Client: The target is the MutT protein, a 7,8-dihydro-8-oxoguanine-triphosphatase from the Parcubacteria group, possibly shown as a single domain; the binder is a 94-residue minibinder.

Target sequence: MKEYLGVAAIIVYDRKLLLMLRDNFARRHPGRWALVGGKLEPGENFDAAIRRELKEEIGIVPEQLVEIAEYAHIDPDAAGKWSKFYFSVLTKDEYDKINKGEEGEKIDFFSIEELADLNPVGLILQNPERLEILKKMITTQKPISGL

Starting binder: SDEDDLTEEEIQKKLDIAVLLLDLLDVPVEDVYLLLRRYDVNGNTVSVAYGRHRDEPNTDPRPYRVFLNGVEVGAFATQKEAIAFAKKLAKELQ

Computed backbone of the complex, before any changes:
């Protein structure tokens, strides 16, 4: 049976990247910032999953979600798991409607320069090729869909 | 073999993006796969993918893999071979 890891989105506003602080890590480990997203529920397709996760996590569903990748990783058990990634540049109205939850610290927008100080993102971006890919998406506000 | 087939360079670029995205999702993985083809036939899914280690591009002599319902059933040196095998398997499942 094919399983999907889930869905996630690169969300950009004003050349800043939206990230979410994972509560589970804050209790046992230093706070960890990651893309918004989550796992598919049983019977759910990718598009339904990303829309559900975005509404739950940031309170809005951007009008334009561009698919940029469908990827998988296979653990040693060879289960064959697939993930789908989306991209969106928010309008001002969408940005103004973002619900940061009860704690304003759960989501935030970061410039490329601010990402260097975030765990684990700062470590990931010490790889210059990965930094350049992400920097390009954020600064140009365009997906890396299509080659 | 067609205009729809990705070149090796295109595959590697897409996989580098995949590694970045999975790292940004905070999902530690050792291997990444790029889905190239998918055939859904009579409740079965046949998939063709290119796989590599996250940091060691193209060390596998047979990086093109074919999966039936998530289980690897073939490994091939070229995209054309993997797609041909997958299409034959999909027809047998009709």
């Amino acid at each position: 049976m094919k399983e999907y890891l889930g869905v996630a989105a690169i969300i950009v506003y004003d050349r800043k990247l939206l990230l979410m602080l994972r509560d589970n890590f804050a209790r046992r480990h230093p706070g960890r910032w990651a893309l918004v997203g989550g796992k598919l529920e049983p019977g759910e397709n990718f598009d339904a999953a990303i829309r559900r996760e975005l509404k739950e996590e940031i309170g809005i569903v951007p009008e334009q979600l561009v698919e940029i990748a469908e990827y998988a990783h296979i653990d040693p058990d060879a289960a064959g798991k697939w993930s789908k990634f989306y991209f969106s540049v928010l309008t001002k109205d969408e940005y103004d409607k973002i619900n940061k939850g009860e704690e304003g610290e759960k989501i935030d927008f970061f410039s490329i320069e601010e990402l260097a100080d975030l765990n684990p993102v700062g470590l990931i971006l010490q790889n210059p090729e990965r930094l350049e890919i992400l920097k390009k998406m954020i600064t140009t506000q365009k997906p890396i869909s299509g080659l | 073999s067609d205009e729809d087939d990705l070149t090796e360079e295109e595959i590697q670029k897409k996989l580098d993006i995949a590694v970045l995205l999975l790292d940004l999702l905070d999902v530690p993985v050792e291997d990444v796969y790029l889905l190239l083809r998918r055939y859904d036939v009579n409740g079965n899914t046949v998939s063709v993918a290119y796989g590599r280690h996250r940091d060691e591009p193209n060390t596998d002599p047979r990086p093109y893999r074919v999966f039936l319902n998530g289980v690897e059933v073939g490994a091939f040196a070229t995209q054309k071979e993997a797609i041909a095998f997958a299409k034959k398997l999909a027809k047998e499942l009709q």

The structures and binding effects discussed here are all computed, and only experiments could confirm them. In the first round, what happens to binding of the target when the binder carries L22E/D23H/V32L? The first two sit on helix 1, the third on strand 1.

Consultant: Binding probably deteriorates, and by a large margin. In the starting design, binder L22 lies against the target's F85, while D23 touches I124 and forms a salt bridge with R130. V32 makes only slight contact with A72. The variant's modelled pose is too uncertain to read new contacts from. A likely factor is the loss of D23's negative charge opposite R130, but the three substitutions can't be separated. The starting design remains the best design so far.

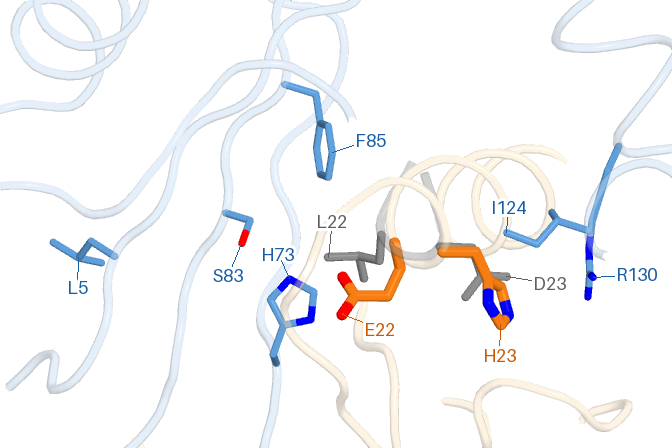
Close-up of binder substitutions L22E and D23H, old side chains gray and new ones orange, with target residues L5, H73, S83, F85, I124 and R130 in blue. Each close-up shows one of several predicted models, with close polar atoms joined by dashes; the description keeps to bonds found in a majority of the models.

Client: Next, A18Y/L20D, both on helix 1 of that same design. Worth it?

Consultant: Probably not; binding is predicted to fall a long way. The small A18 rests on the target's Y71, and L20 covers I133, L134 and the carbon-rich part of R130. No reliable pose emerges for the variant. Aspartate could attract R130, but it is a poor match for the oily I133 and L134, which may explain part of the drop. A18Y might also contribute. The best design so far is unchanged.

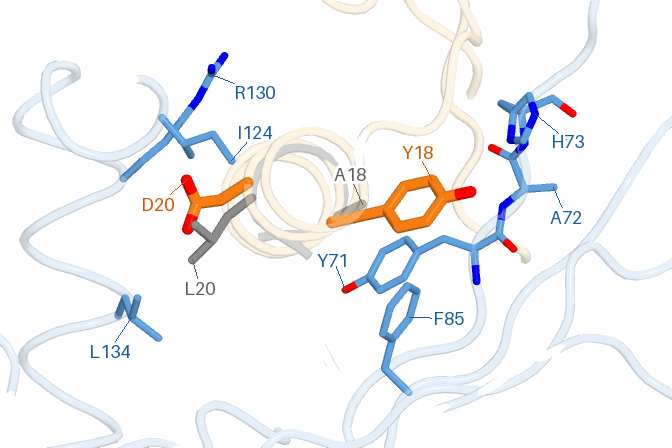
Close-up of A18Y and L20D, the variant laid onto the earlier design's pose, with target residues Y71, A72, H73, F85, I124, R130 and L134.

Client: Would L25V/R54D leave the binder binding the target any differently from the best design so far? L25 is on helix 1 and R54 in a loop.

Consultant: Yes, more weakly. Binder L25 starts out against the target's A8 and F85; V25 keeps F85, gains L35 and loses A8. R54 begins near R130, an unfavorable pairing of like charges, and D54 hardly meets that residue. Elsewhere, binder A49 loses its contact with W82. Valine's smaller side chain may fill the space less well, though the pair is only tested together. The starting design stays in front.

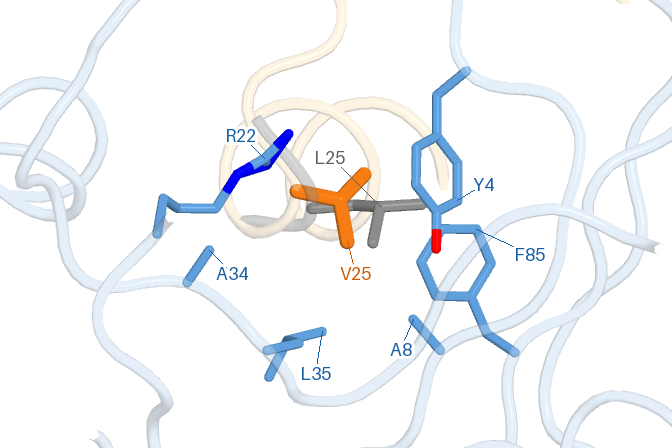
Close-up of L25V, with target residues Y4, A8, R22, A34, L35 and F85.

Client: What happens to binding when the binder carries I17K/L21F/L25F, three substitutions along helix 1?

Consultant: Binding probably deteriorates sharply. Before the change, I17 packs against the target's I133 and I144, L21 against I10, I68 and F85, and L25 against A8 and F85. The new pose is too uncertain to show what replaces those contacts. Putting lysine's charge among isoleucines is a plausible problem, but this round can't tell it apart from the two larger aromatic rings. The starting design is still the one to beat.

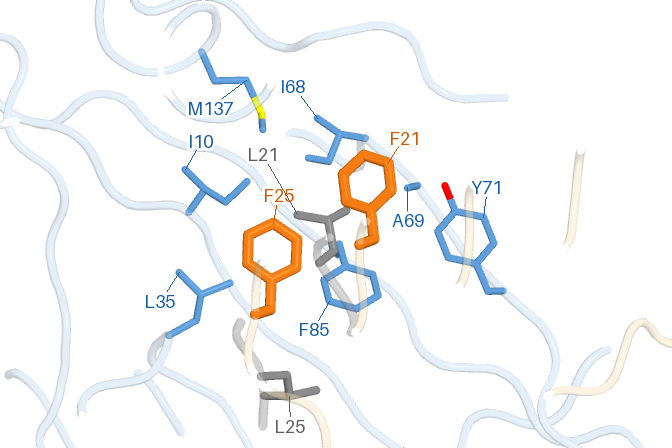
Close-up of L21F and L25F, with target residues I10, L35, I68, A69, Y71, F85 and M137.

Client: Now E10R/D16G/R54M: two helix 1 positions and one loop position. Worth it?

Consultant: Probably not; a large loss of binding is predicted. Binder E10 touches the target's L147, D16 sits near the like-charged E129, and R54 sits near the like-charged R130. Removing like charges might sound helpful, yet the variant has no dependable pose. Glycine makes a helix more flexible, which may hurt at position 16, but nothing here isolates it. The starting design is kept.

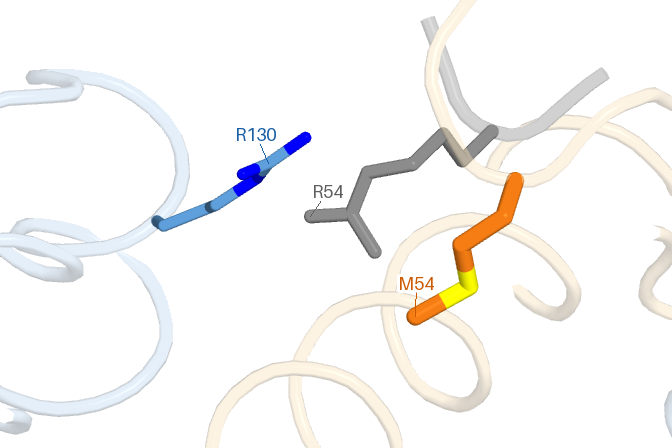
Close-up of R54M, the variant laid onto the earlier design's pose, with target residue R130.

Client: Would K14A/L20E/L21F, all on helix 1, make the binder bind any differently from the best design so far?

Consultant: Yes, much more weakly, according to the prediction. K14 contacts the target's L147, L20 covers R130, I133 and L134, and L21 reaches I10, I68 and F85. The variant's contacts can't be read with confidence. As with aspartate earlier, glutamate at position 20 would place a charge beside I133 and L134, a likely but unproven cause. The starting design still leads.

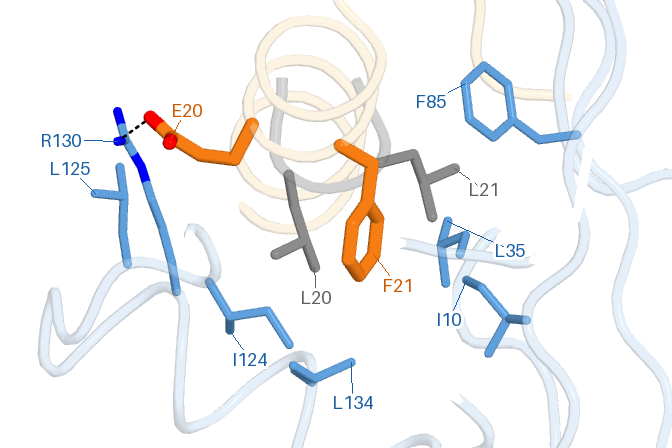
Close-up of L20E and L21F, with target residues I10, L35, F85, I124, L125, R130 and L134.

Client: What happens to binding with L24M/L35I, one on helix 1 and the other on strand 1?

Consultant: Binding probably deteriorates, though less drastically than in the last round. M24 keeps everything L24 had: the backbone hydrogen bond with the target's L35, plus packing on L35, V121 and L134. I35 keeps E70 and W82 and adds Y71 and A72. Binder R38 even gains a salt bridge with E70, while A49 loses W82. These contacts don't account for the predicted drop. The starting design carries on.

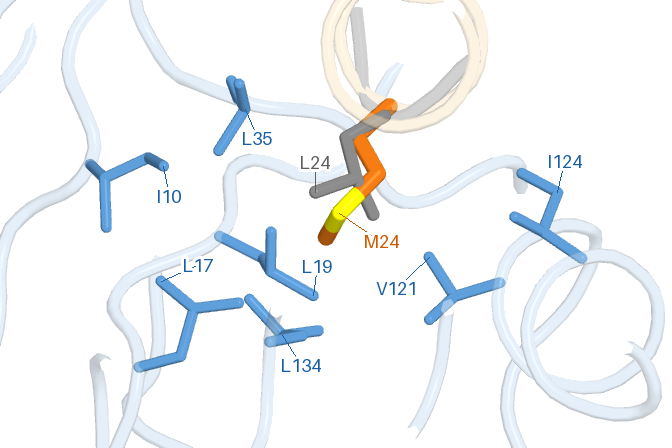
Close-up of L24M, with target residues I10, L17, L19, L35, V121, I124 and L134.

Client: And E10S/L20E, both on helix 1. Worth it?

Consultant: Probably not; binding is predicted to fall heavily. E10 touches the target's L147, and L20 packs on R130, I133 and L134. Again the variant yields no trustworthy pose. The acid at position 20 is the likelier culprit, since it trades an oily side chain for a charged one on a largely oily patch, but E10S comes with it. The best design so far doesn't change.

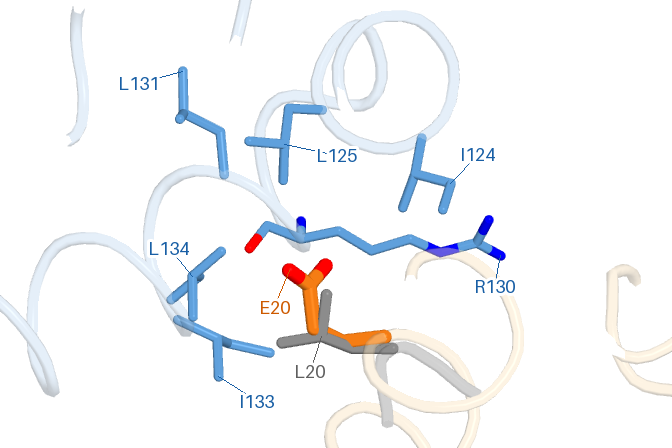
Close-up of L20E, the variant laid onto the earlier design's pose, with target residues I124, L125, R130, L131, I133 and L134.

Client: Would L21F/E30P leave the binder binding any differently? Position 21 is on helix 1 and position 30 in a loop.

Consultant: Yes, more strongly, by prediction. L21 touches the target's I10, I68 and F85; F21 keeps all three and adds A8, A9, L35 and A69. Position 30 has no steady target contact before or after. The binder also shifts in its pose, and K14 loses L147. The larger aromatic ring probably covers more of this oily pocket, though E30P can't be ruled out as a contributor. Both substitutions are carried forward in the new best design so far.

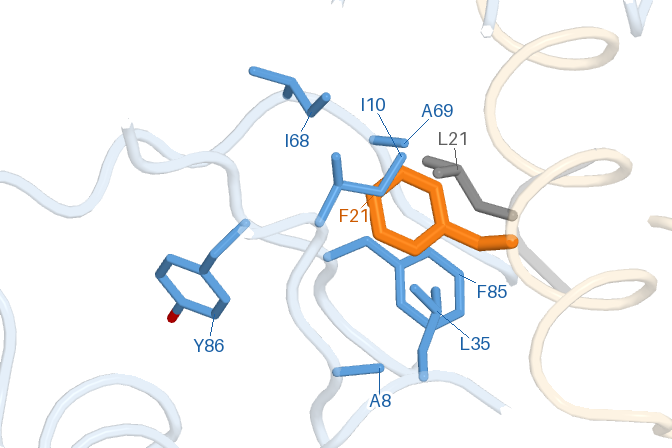
Close-up of L21F, with target residues A8, I10, L35, I68, A69, F85 and Y86.

Client: Building on that, what happens when the binder carries L25P/V29I/F67A, on helix 1, a loop and strand 3?

Consultant: Binding probably deteriorates greatly. L25 now packs on the target's A8, L35 and F85, and its backbone hydrogen-bonds to R22. V29 has slight contact with Y71, and F67 lies against I74. The variant gives no pose worth interpreting. Proline is a natural suspect because it lacks a backbone N–H and tends to disrupt helices, but the loss of F67's ring may matter too. The design with F21 and P30 stays in place.

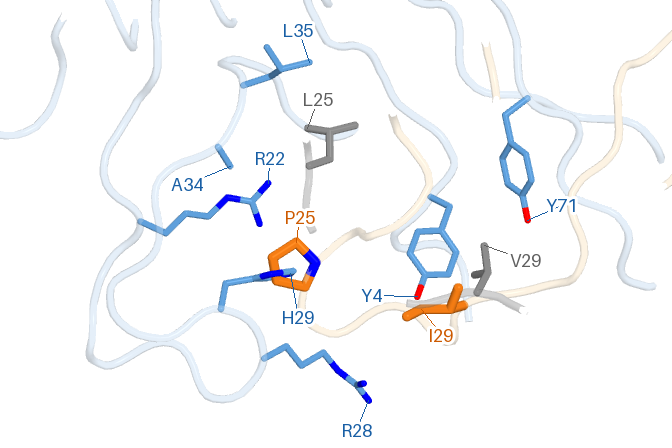
Close-up of L25P and V29I, the variant laid onto the earlier design's pose, with target residues Y4, R22, R28, H29, A34, L35 and Y71.

Client: Consider F21I/S47T, on helix 1 and strand 2. Worth it?

Consultant: Probably not; binding is predicted to fall. F21 touches seven target residues: A8, A9, I10, L35, I68, A69 and F85. I21 retains only I10 and F85. T47 gains contact with W82, where S47 had no steady partner. Isoleucine's smaller side chain probably leaves part of the pocket uncovered, which fits the earlier gain with phenylalanine, although S47T is also present. F21 is retained.

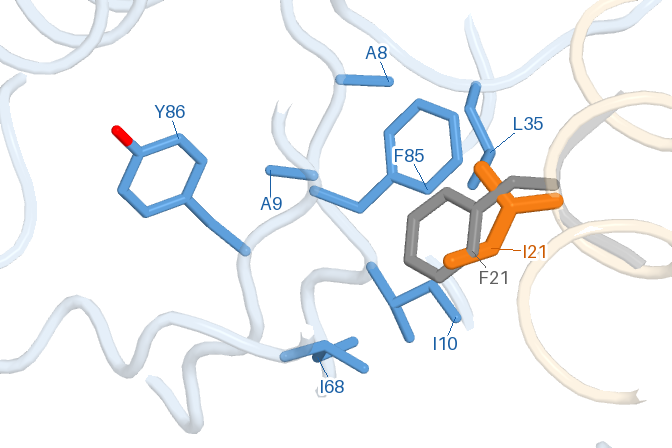
Close-up of F21I, with target residues A8, A9, I10, L35, I68, F85 and Y86.

Client: Would L25F/V27E/P28D, at the end of helix 1 and in the following loop, change binding relative to the best design so far?

Consultant: Yes, it would probably be weaker. F25 keeps the target's A8 and L35 and picks up G37 and G38, but loses F85 and the backbone hydrogen bond to R22. E27 swaps V27's contact with Y4 for a salt bridge with R28. D28 only grazes H29. One new salt bridge evidently doesn't offset whatever is lost; the bulkier ring at 25 may fit poorly, but the round doesn't isolate it. No substitution is adopted.

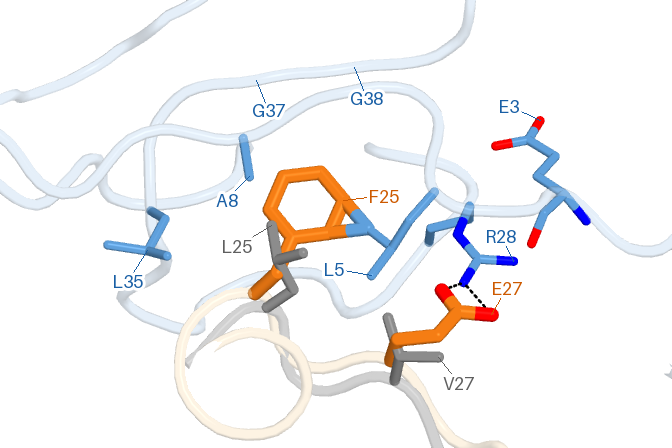
Close-up of L25F and V27E, with target residues E3, L5, A8, R28, L35, G37 and G38.

Client: What happens to binding with V19D/L20V/L22Y, three neighbors on helix 1?

Consultant: Binding probably improves. D19 still touches the target's R130, as V19 did, now with an opposite charge. V20 keeps R130, I133 and L134. Y22 exchanges L22's contact with Y71 for H73 and F85. The pose shifts as well: K14's side chain hydrogen-bonds to the backbone of I68, and its own backbone to Y71. The charge match at R130 may help, but credit can't be divided among the three. All are carried forward, alongside F21 and P30.

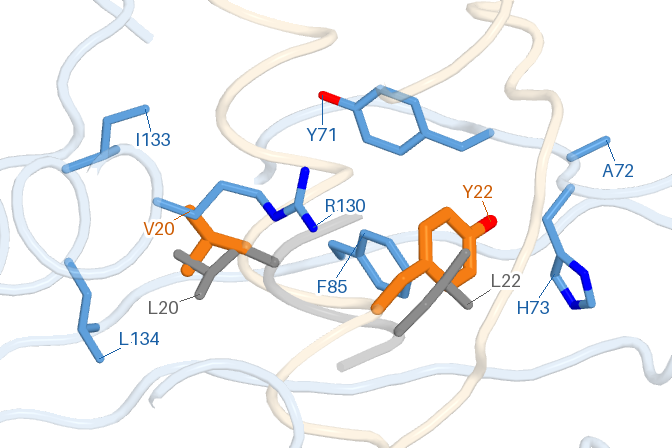
Close-up of L20V and L22Y, with target residues Y71, A72, H73, F85, R130, I133 and L134.

Client: From there, K14L/I17K/Y22L, again on helix 1. Worth it?

Consultant: Probably not; a large drop in binding is predicted. K14 has its two hydrogen bonds, to I68 and Y71, and packs on the target's L147. I17 touches I68 and I144, and Y22 touches H73 and F85. The variant's pose is unreliable. Leucine can't supply K14's side-chain hydrogen bond, while K17 puts charge on an oily patch; either could contribute. The best design so far holds.

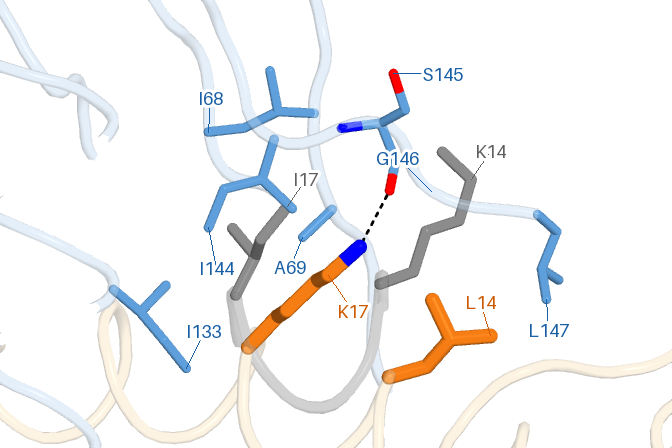
Close-up of K14L and I17K, with target residues I68, A69, I133, I144, S145, G146 and L147.

Client: Would D19V/V20E, side by side on helix 1, bind any differently?

Consultant: Yes, far more weakly, as modelled. D19 packs on the target's R130, and V20 on R130, I133 and L134. No confident replacement contacts can be described. The pair moves the negative charge from position 19 to 20, where it would probably sit badly beside I133 and L134, though restoring V19 is part of the same change. D19 and V20 both stay.

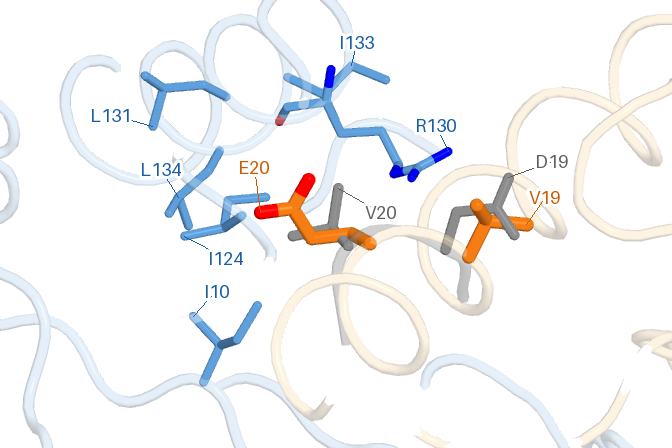
Close-up of V20E and D19V, the variant laid onto the earlier design's pose, with target residues I10, I124, R130, L131, I133 and L134.

Client: What happens when the binder carries V20A/Y33N/R54E, on helix 1, strand 1 and a loop?

Consultant: Binding probably deteriorates by a large margin. V20 covers the target's R130, I133 and L134. Y33 shares a backbone hydrogen bond with A72 and packs on A72, P76 and W82. R54 sits near the like-charged R130. The variant has no dependable pose. Asparagine lacks tyrosine's aromatic ring, a plausible loss beside P76 and W82, but the smaller A20 could also matter. None of the three is adopted.

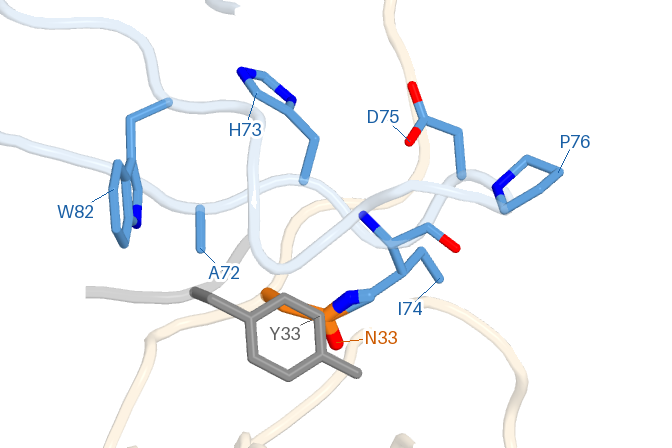
Close-up of Y33N, with target residues A72, H73, I74, D75, P76 and W82.

Client: Which design finishes as the best?

Consultant: The one carrying V19D/L20V/L21F/L22Y/E30P, predicted to bind far better than the starting design.

Final binder: SDEDDLTEEEIQKKLDIADVFYDLLDVPVPDVYLLLRRYDVNGNTVSVAYGRHRDEPNTDPRPYRVFLNGVEVGAFATQKEAIAFAKKLAKELQ

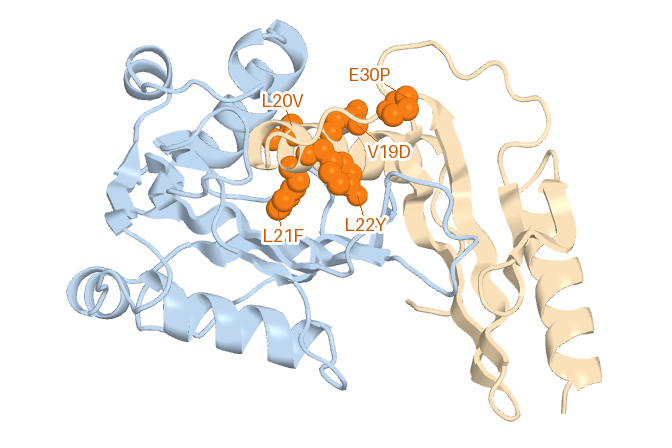
The whole final complex, target pale blue and binder pale orange, with the side chains that differ from the start as orange spheres.

Client: So what does this target want from a binder?

Consultant: The predictions favor a helix with an oily, well-fitted face. Position 21 suits phenylalanine, which spreads over the target's A8, I10, L35, I68 and F85. Position 20 wants a medium-sized oily side chain, leucine or valine, against I133 and L134; every round with an acid there falls sharply, always with other substitutions present. Position 25 seems to favor leucine, since valine, phenylalanine and proline all appear in losing rounds. I17 is best kept oily: lysine there features in two large losses.

Around that core, charge should match. D23 and D55 pair with R130 and D26 with R32, while D19 adds a compatible charge near R130. K14 is worth keeping for its hydrogen bonds, and aromatic side chains at 22 and 33 suit H73 and F85, and P76 and W82, respectively. What to avoid is charge against the oily patches, proline within the helix, and trimming side chains that fill a pocket. Because nearly all these lessons come from combined substitutions, each is best treated as a lead to test singly.